User: Which surface of the hydrogenase maturation factor HypA from Suipraeoptans intestinalis does this minibinder cover?

Target: MHELGIVFEIVKKLDEVVRQSGIDPSEIAEILLELGEASTIVPKYLKECWPAATDGTEFEHVEMEIQVVTATVRCKQCGKVYEYLNQGKVCPGCGSEACSIVTGREFYLKEIHLFYEEEEV

Starting binder: QEEEEEEEEVIIVEEGGKKVVIVAAAREIPKKGGNRIEVIIRLRFNLFKLFDDEGEEDEEERKAVIAVLALVVRIIRRRRRRQ

Advisor: It covers an exposed strand edge and the neighbouring helix. The binder's third strand and following loop pair with target Phe107 through Glu118, while its helix lies against target Val17, Gln20 and Ser21. All structures and outcomes here are computed, and none is measured.

User: Binder Val39 pairs backbones with target Leu114 and touches Tyr116. Is Val39Glu good or bad for predicted binding?

Advisor: Very good, and it becomes the incumbent, the design to beat. Glu39 keeps the backbone bond but leaves Tyr116. Binder Ile37 now meets that tyrosine, and binder Phe45 meets target Val17 and Leu109, so the benefit may be indirect.

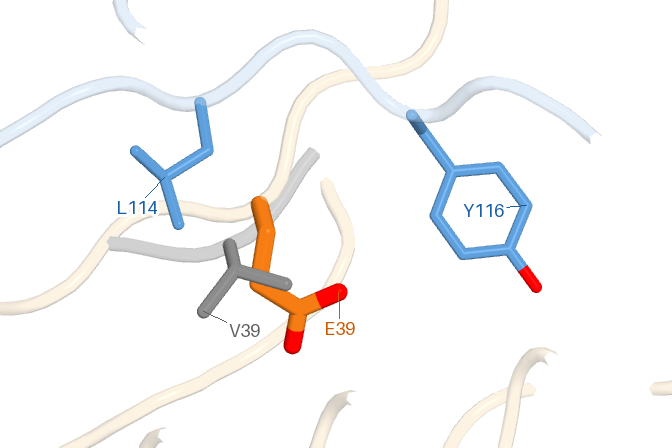
Val39Glu beside target Leu114 and Tyr116, with the old side chain gray, the new one orange and target residues blue. Dashes in these pictures mark polar contacts in a single prediction; the description keeps to bonds found in a majority of the models.

User: Binder Lys31 pairs with target Glu30, Phe48 touches target Glu9 and Phe107, Ala70 touches target Ser21, and Gln83 has no steady partner. Is the Lys31Met, Phe48Asn, Ala70Ile, Gln83Phe variant stronger or weaker than the incumbent?

Advisor: Much weaker, by prediction. Met31 loses the salt bridge, Asn48 and Phe83 only graze the target, and Ile70 stays on Ser21. Lost charge pairing and aromatic packing could both contribute.

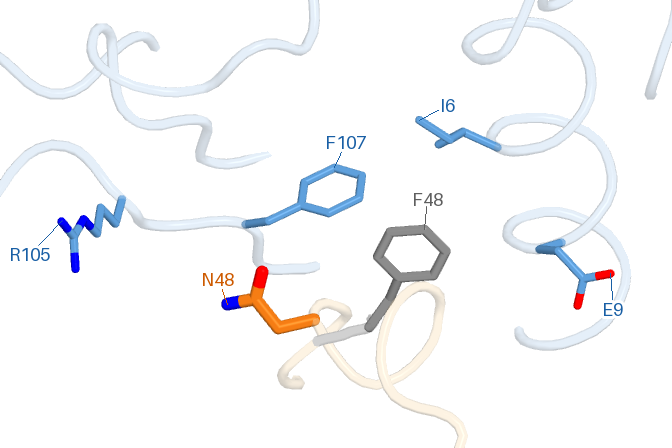
Phe48Asn with target Ile6, Glu9, Arg105 and Phe107.

User: Assume Val10Thr, Ile40Thr, Arg80Ile and Arg82Ser are introduced. Ile40 touches target Glu111 and His113, Arg80 touches target Glu27 and Tyr116, and the others lack steady contacts. Is binding predicted to drop?

Advisor: No, it's predicted to rise, and all four carry forward. Thr40 hydrogen-bonds to His113, while the other three make no lasting contact. Threonine suits strands and may better match this polar patch, though its effect isn't isolated.

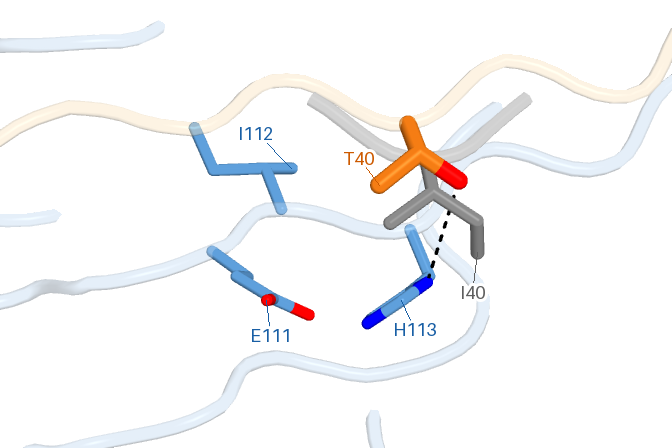
Ile40Thr with target Glu111, Ile112 and His113.

User: Good or bad: Glu38Ile, Arg44Met, Phe48Met and Phe51Val? The old residues touch, in order, target Phe115, Tyr108, Glu9 plus Phe107, and Arg105.

Advisor: Very bad for predicted binding. Val51 reaches Phe107, but the other three only brush the target. Losing Arg44's hydrogen bond to Tyr108 and Phe48's broad ring may be responsible.

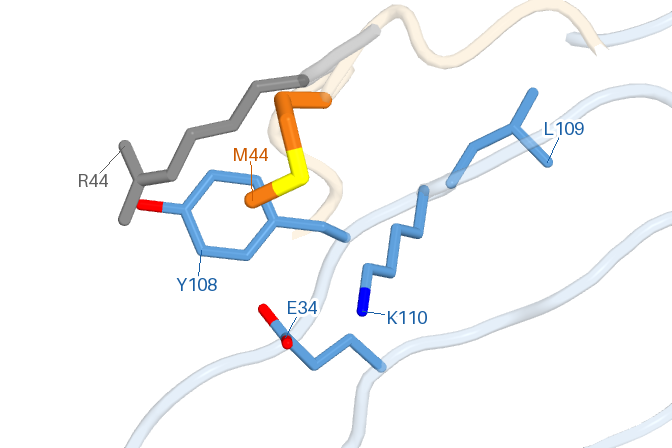
Arg44Met with target Glu34, Tyr108, Leu109 and Lys110.

User: Binder Asn35 pairs backbones with target Glu118, Glu39 now hydrogen-bonds to target Tyr116, Phe51 touches target Arg105, and Arg62 sits near target Lys13. Is Asn35Ala, Glu39Ile, Phe51Ile, Arg62Phe stronger or weaker?

Advisor: Weaker, as modelled. Ala35 keeps its pairing, Ile51 meets target Ile6 and Phe107, and Phe62 lies along the target helix. Ile39 cannot hydrogen-bond to the tyrosine's hydroxyl, which may outweigh the added packing.

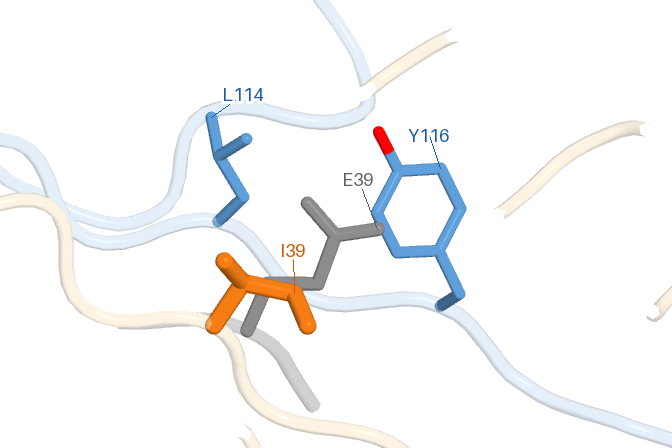
Glu39Ile with target Leu114 and Tyr116.

User: Binder Phe45 rests on target Val17 and pairs backbones with Leu109. With Phe45Leu, is binding predicted to drop?

Advisor: Yes, sharply. Leu45 leans on Leu109, its backbone bond moves to target Lys110, and the binder shifts. The larger ring probably helps hold the strands in register.

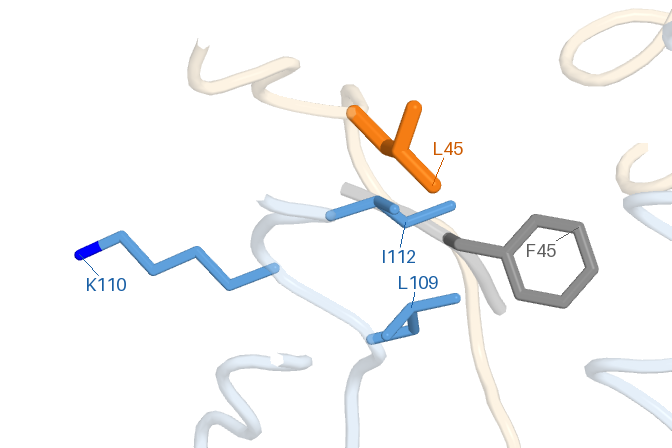
Phe45Leu with target Leu109, Lys110 and Ile112, the old binder overlaid on the new pose.

User: Binder Lys31 now forms a salt bridge with target Glu117. Is Lys31Gln good or bad?

Advisor: Bad for predicted binding. Neutral Gln31 finds no steady partner, and the strand pairing slips. The positive charge may anchor the binder at this acidic end.

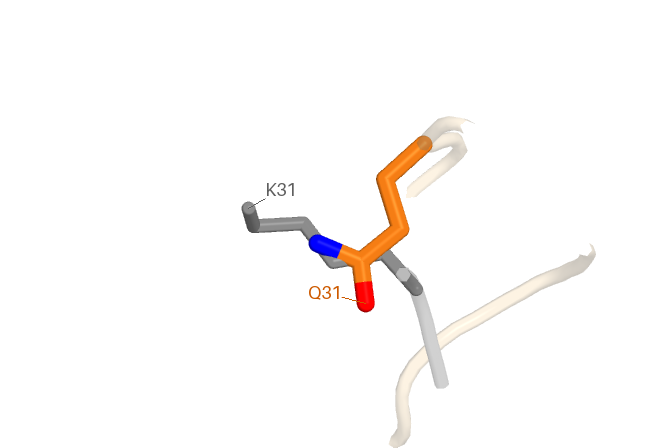
Lys31Gln, the old binder overlaid on the new pose, with no target residue near enough to draw.

User: Binder Arg36 only skims target Phe115, Tyr116 and Glu117. Is the Arg36Ala variant stronger or weaker?

Advisor: It's predicted to be much weaker, with no reliable placement on the target. Such light contacts don't explain so large a loss.

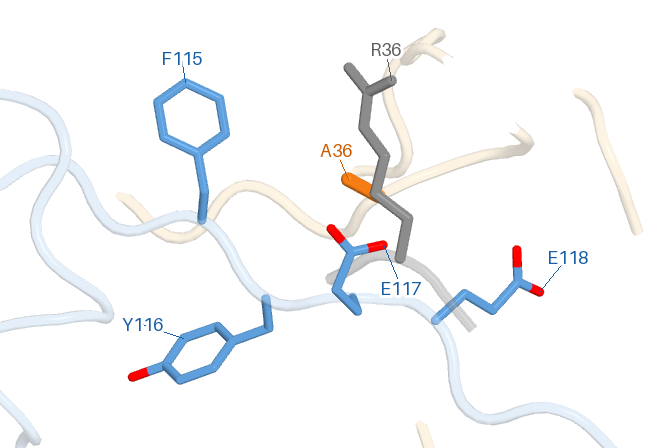
Arg36Ala with target Phe115, Tyr116, Glu117 and Glu118.

User: Binder Ile37 pairs backbones with target Tyr116 and lies against it and Glu118. Would Ile37Val lower predicted binding?

Advisor: No, it's predicted to stay about level, and the incumbent stays. Valine, also branched and suited to strands, makes the same contacts, so the extra carbon seems dispensable.

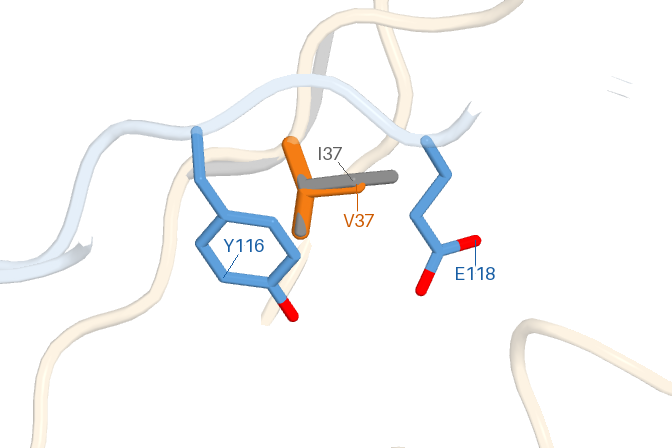
Ile37Val with target Tyr116 and Glu118.

User: Good or bad: Arg42Lys, Glu54Ala, Leu69Phe and Arg81Pro? The arginines form salt bridges with target Glu111 and Glu118 respectively, Leu69 touches target Ser21, and Glu54 has no steady partner.

Advisor: Very bad, by prediction. Phe69 adds contacts with target Val17, Ile23 and Ile112, but both salt bridges go. That loss, or proline disturbing the binder's helix, could explain it.

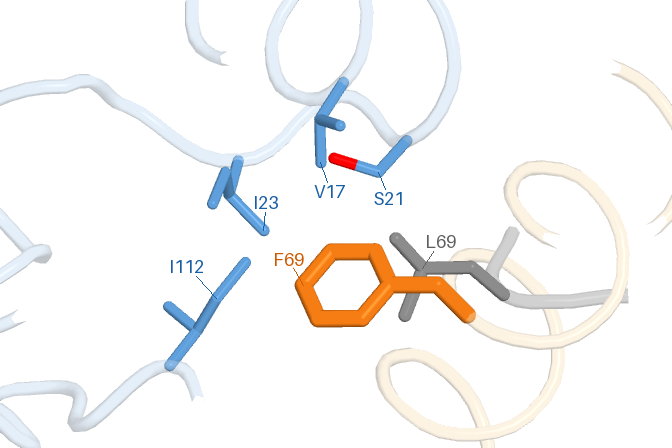
Leu69Phe with target Val17, Ser21, Ile23 and Ile112.

User: Is Leu43Arg, Phe48Met, Leu50Met, Ile66Leu stronger or weaker? Leu43 lies along target Leu109 to Glu111, Phe48 and Leu50 share target Phe107, and Ile66 touches target Val17 and Gln20.

Advisor: Far weaker in the prediction, which gives no trustworthy bound arrangement. Placing a charge beside hydrophobic Leu109 is one possible cause.

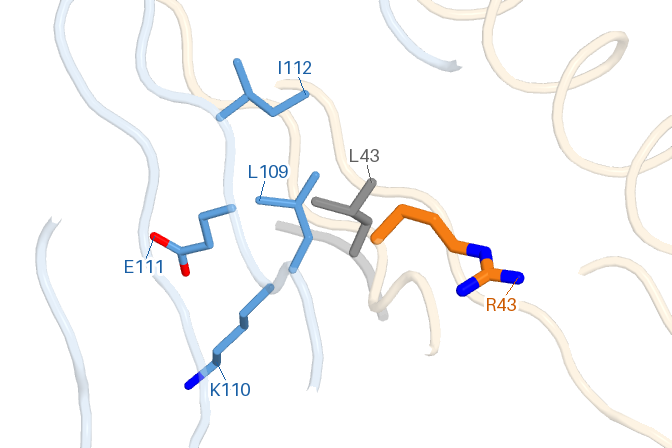
Leu43Arg with target Leu109, Lys110, Glu111 and Ile112.

User: Assume Gly33Asn, Arg44Ile, Asn46Tyr and Ala70Leu. Gly33 pairs backbones with target Glu120, Arg44 and Asn46 touch target Tyr108, and Ala70 touches target Ser21. Is binding predicted to drop?

Advisor: Yes, steeply, and the binder can't be placed with confidence. Losing glycine's flexibility or the polar residues around Tyr108 may matter.

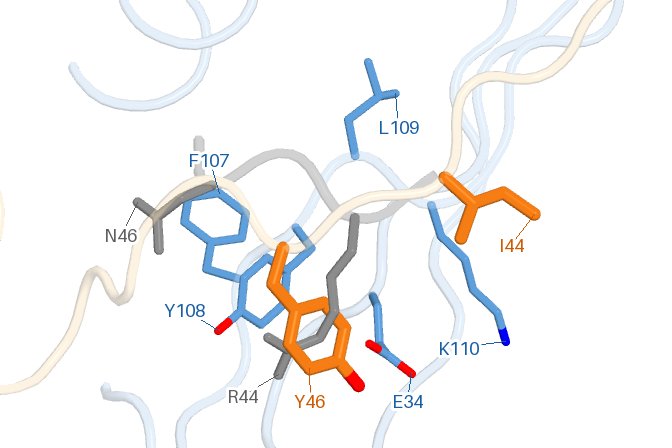
Asn46Tyr and Arg44Ile, overlaid on the earlier pose, with target Glu34 and Phe107 through Lys110.

User: Good or bad: Arg36Gln, Glu39Leu, Asn46Phe and Arg62Trp? The old residues respectively skim target Phe115, hydrogen-bond to Tyr116, touch Tyr108 and sit near Lys13.

Advisor: Very bad for predicted binding. Gln36 meets Phe115, Phe46 stays on Tyr108, and Trp62 spreads across the target helix, but Leu39 loses Tyr116. Again a hydrophobic replacement for Glu39 accompanies a loss, though the other mutations may share the blame.

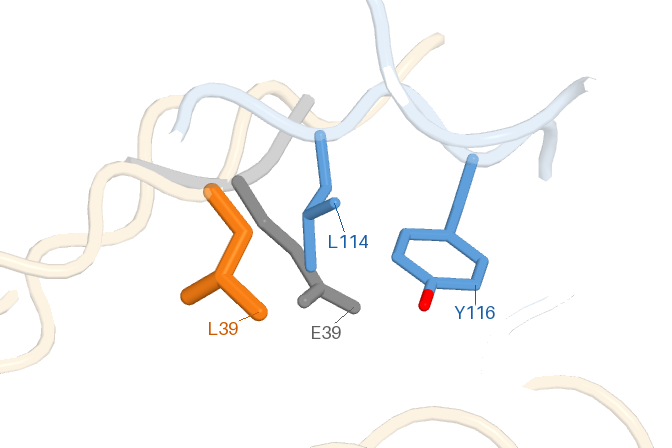
Glu39Leu with target Leu114 and Tyr116.

User: Is Arg42Val, Leu43Met, Arg44Trp, Arg81Asn stronger or weaker? The three arginines engage target Glu111, Tyr108 and Glu118 in turn, and Leu43 pairs backbones with target Lys110.

Advisor: Much weaker, as computed. Met43 keeps the pairing and Trp44 contacts target Glu34, Tyr108 and Lys110. The bridges to Glu111 and Glu118 vanish again, suggesting that extra packing doesn't replace them.

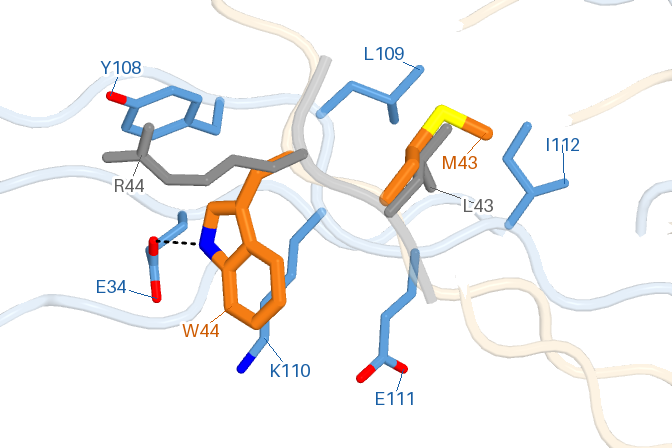
Leu43Met and Arg44Trp with target Glu34 and Tyr108 through Ile112.

User: Suppose Ile37Val, Leu43Pro, Leu69Ile and Ile75Arg go in. Ile37 touches target Tyr116 and Glu118, Leu43 pairs with target Lys110, Leu69 touches target Ser21, and Ile75 has no steady contact. Does predicted binding drop?

Advisor: Yes, greatly. Val37 keeps its contacts, Ile69 grazes target Val17, and Arg75 stays unengaged. Pro43 touches target Leu109 but loses the backbone bond. Proline's lack of an amide hydrogen is a likely contributor.

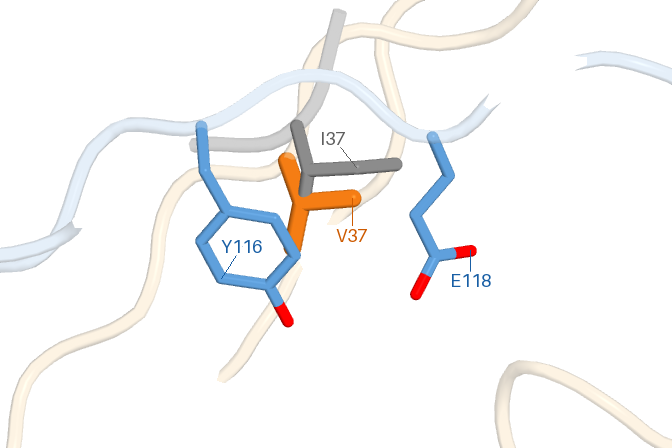
Ile37Val beside target Tyr116 and Glu118.

User: Good or bad: Glu28Lys, Asn35Ala, Phe51Ile and Ala70Lys? Glu28 sits near the like-charged target Glu118, Asn35 pairs with that residue's backbone, Phe51 touches target Arg105, and Ala70 touches target Ser21.

Advisor: Good for predicted binding, and this becomes the incumbent. Lys28 forms a salt bridge with Glu118, Ile51 meets the target's Ile41 and Phe107, and Ala35 and Lys70 keep the old contacts. Turning repulsion into attraction plausibly helps, though no variant tests it alone.

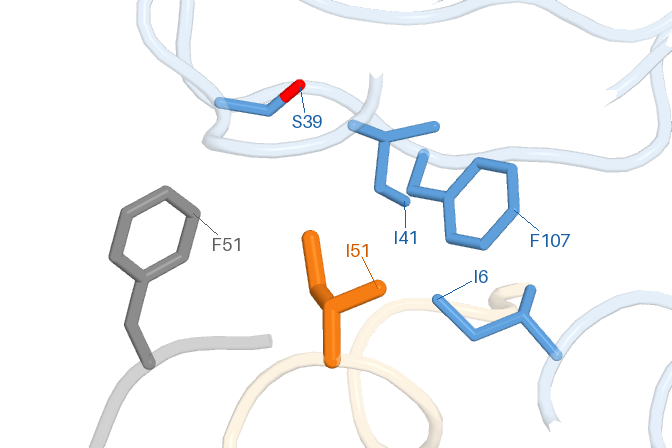
Phe51Ile with target Ile6, Ser39, Ile41 and Phe107, the old binder overlaid on the new pose.

User: Which design comes out best overall?

Advisor: This incumbent, predicted to bind far better than the start. It carries Val10Thr, Glu28Lys, Asn35Ala, Val39Glu, Ile40Thr, Phe51Ile, Ala70Lys, Arg80Ile and Arg82Ser, and its interface is modelled with confidence.

Final binder: QEEEEEEEETIIVEEGGKKVVIVAAARKIPKKGGARIEETIRLRFNLFKLIDDEGEEDEEERKAVIAVLKLVVRIIRRRIRSQ

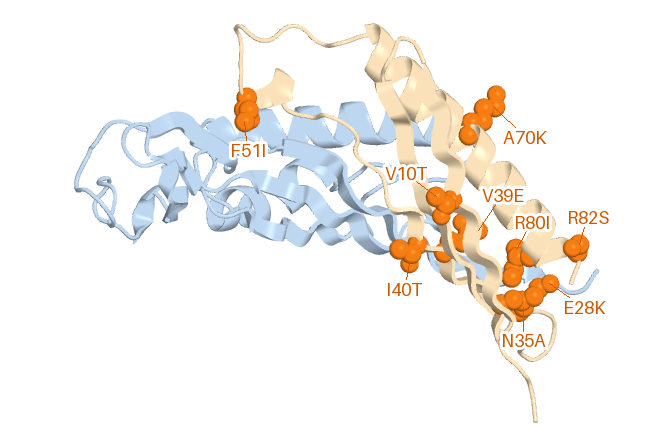
The final complex, with the target pale blue, the binder pale orange and side chains that differ from the start as orange spheres.

User: What does this target want from a binder?

Advisor: The predictions favor continuous backbone pairing along the target's strand edge, through binder positions 35 to 47. Single mutations support glutamate at binder position 39, phenylalanine at 45, lysine at 31, arginine at 36, and either isoleucine or valine at 37.

Less directly, the combined variants favor positive binder residues at 28, 42 and 81 facing target glutamates, and hydrogen-bonding side chains at 40 and 44 for target His113 and Tyr108. They also favor keeping binder Leu43 and Phe48, with hydrophobic loop residues around target Phe107.

The predictions argue against proline or charge at binder position 43, and against trading salt bridges and hydrogen bonds for hydrophobic bulk, even when the larger side chain touches more of the target.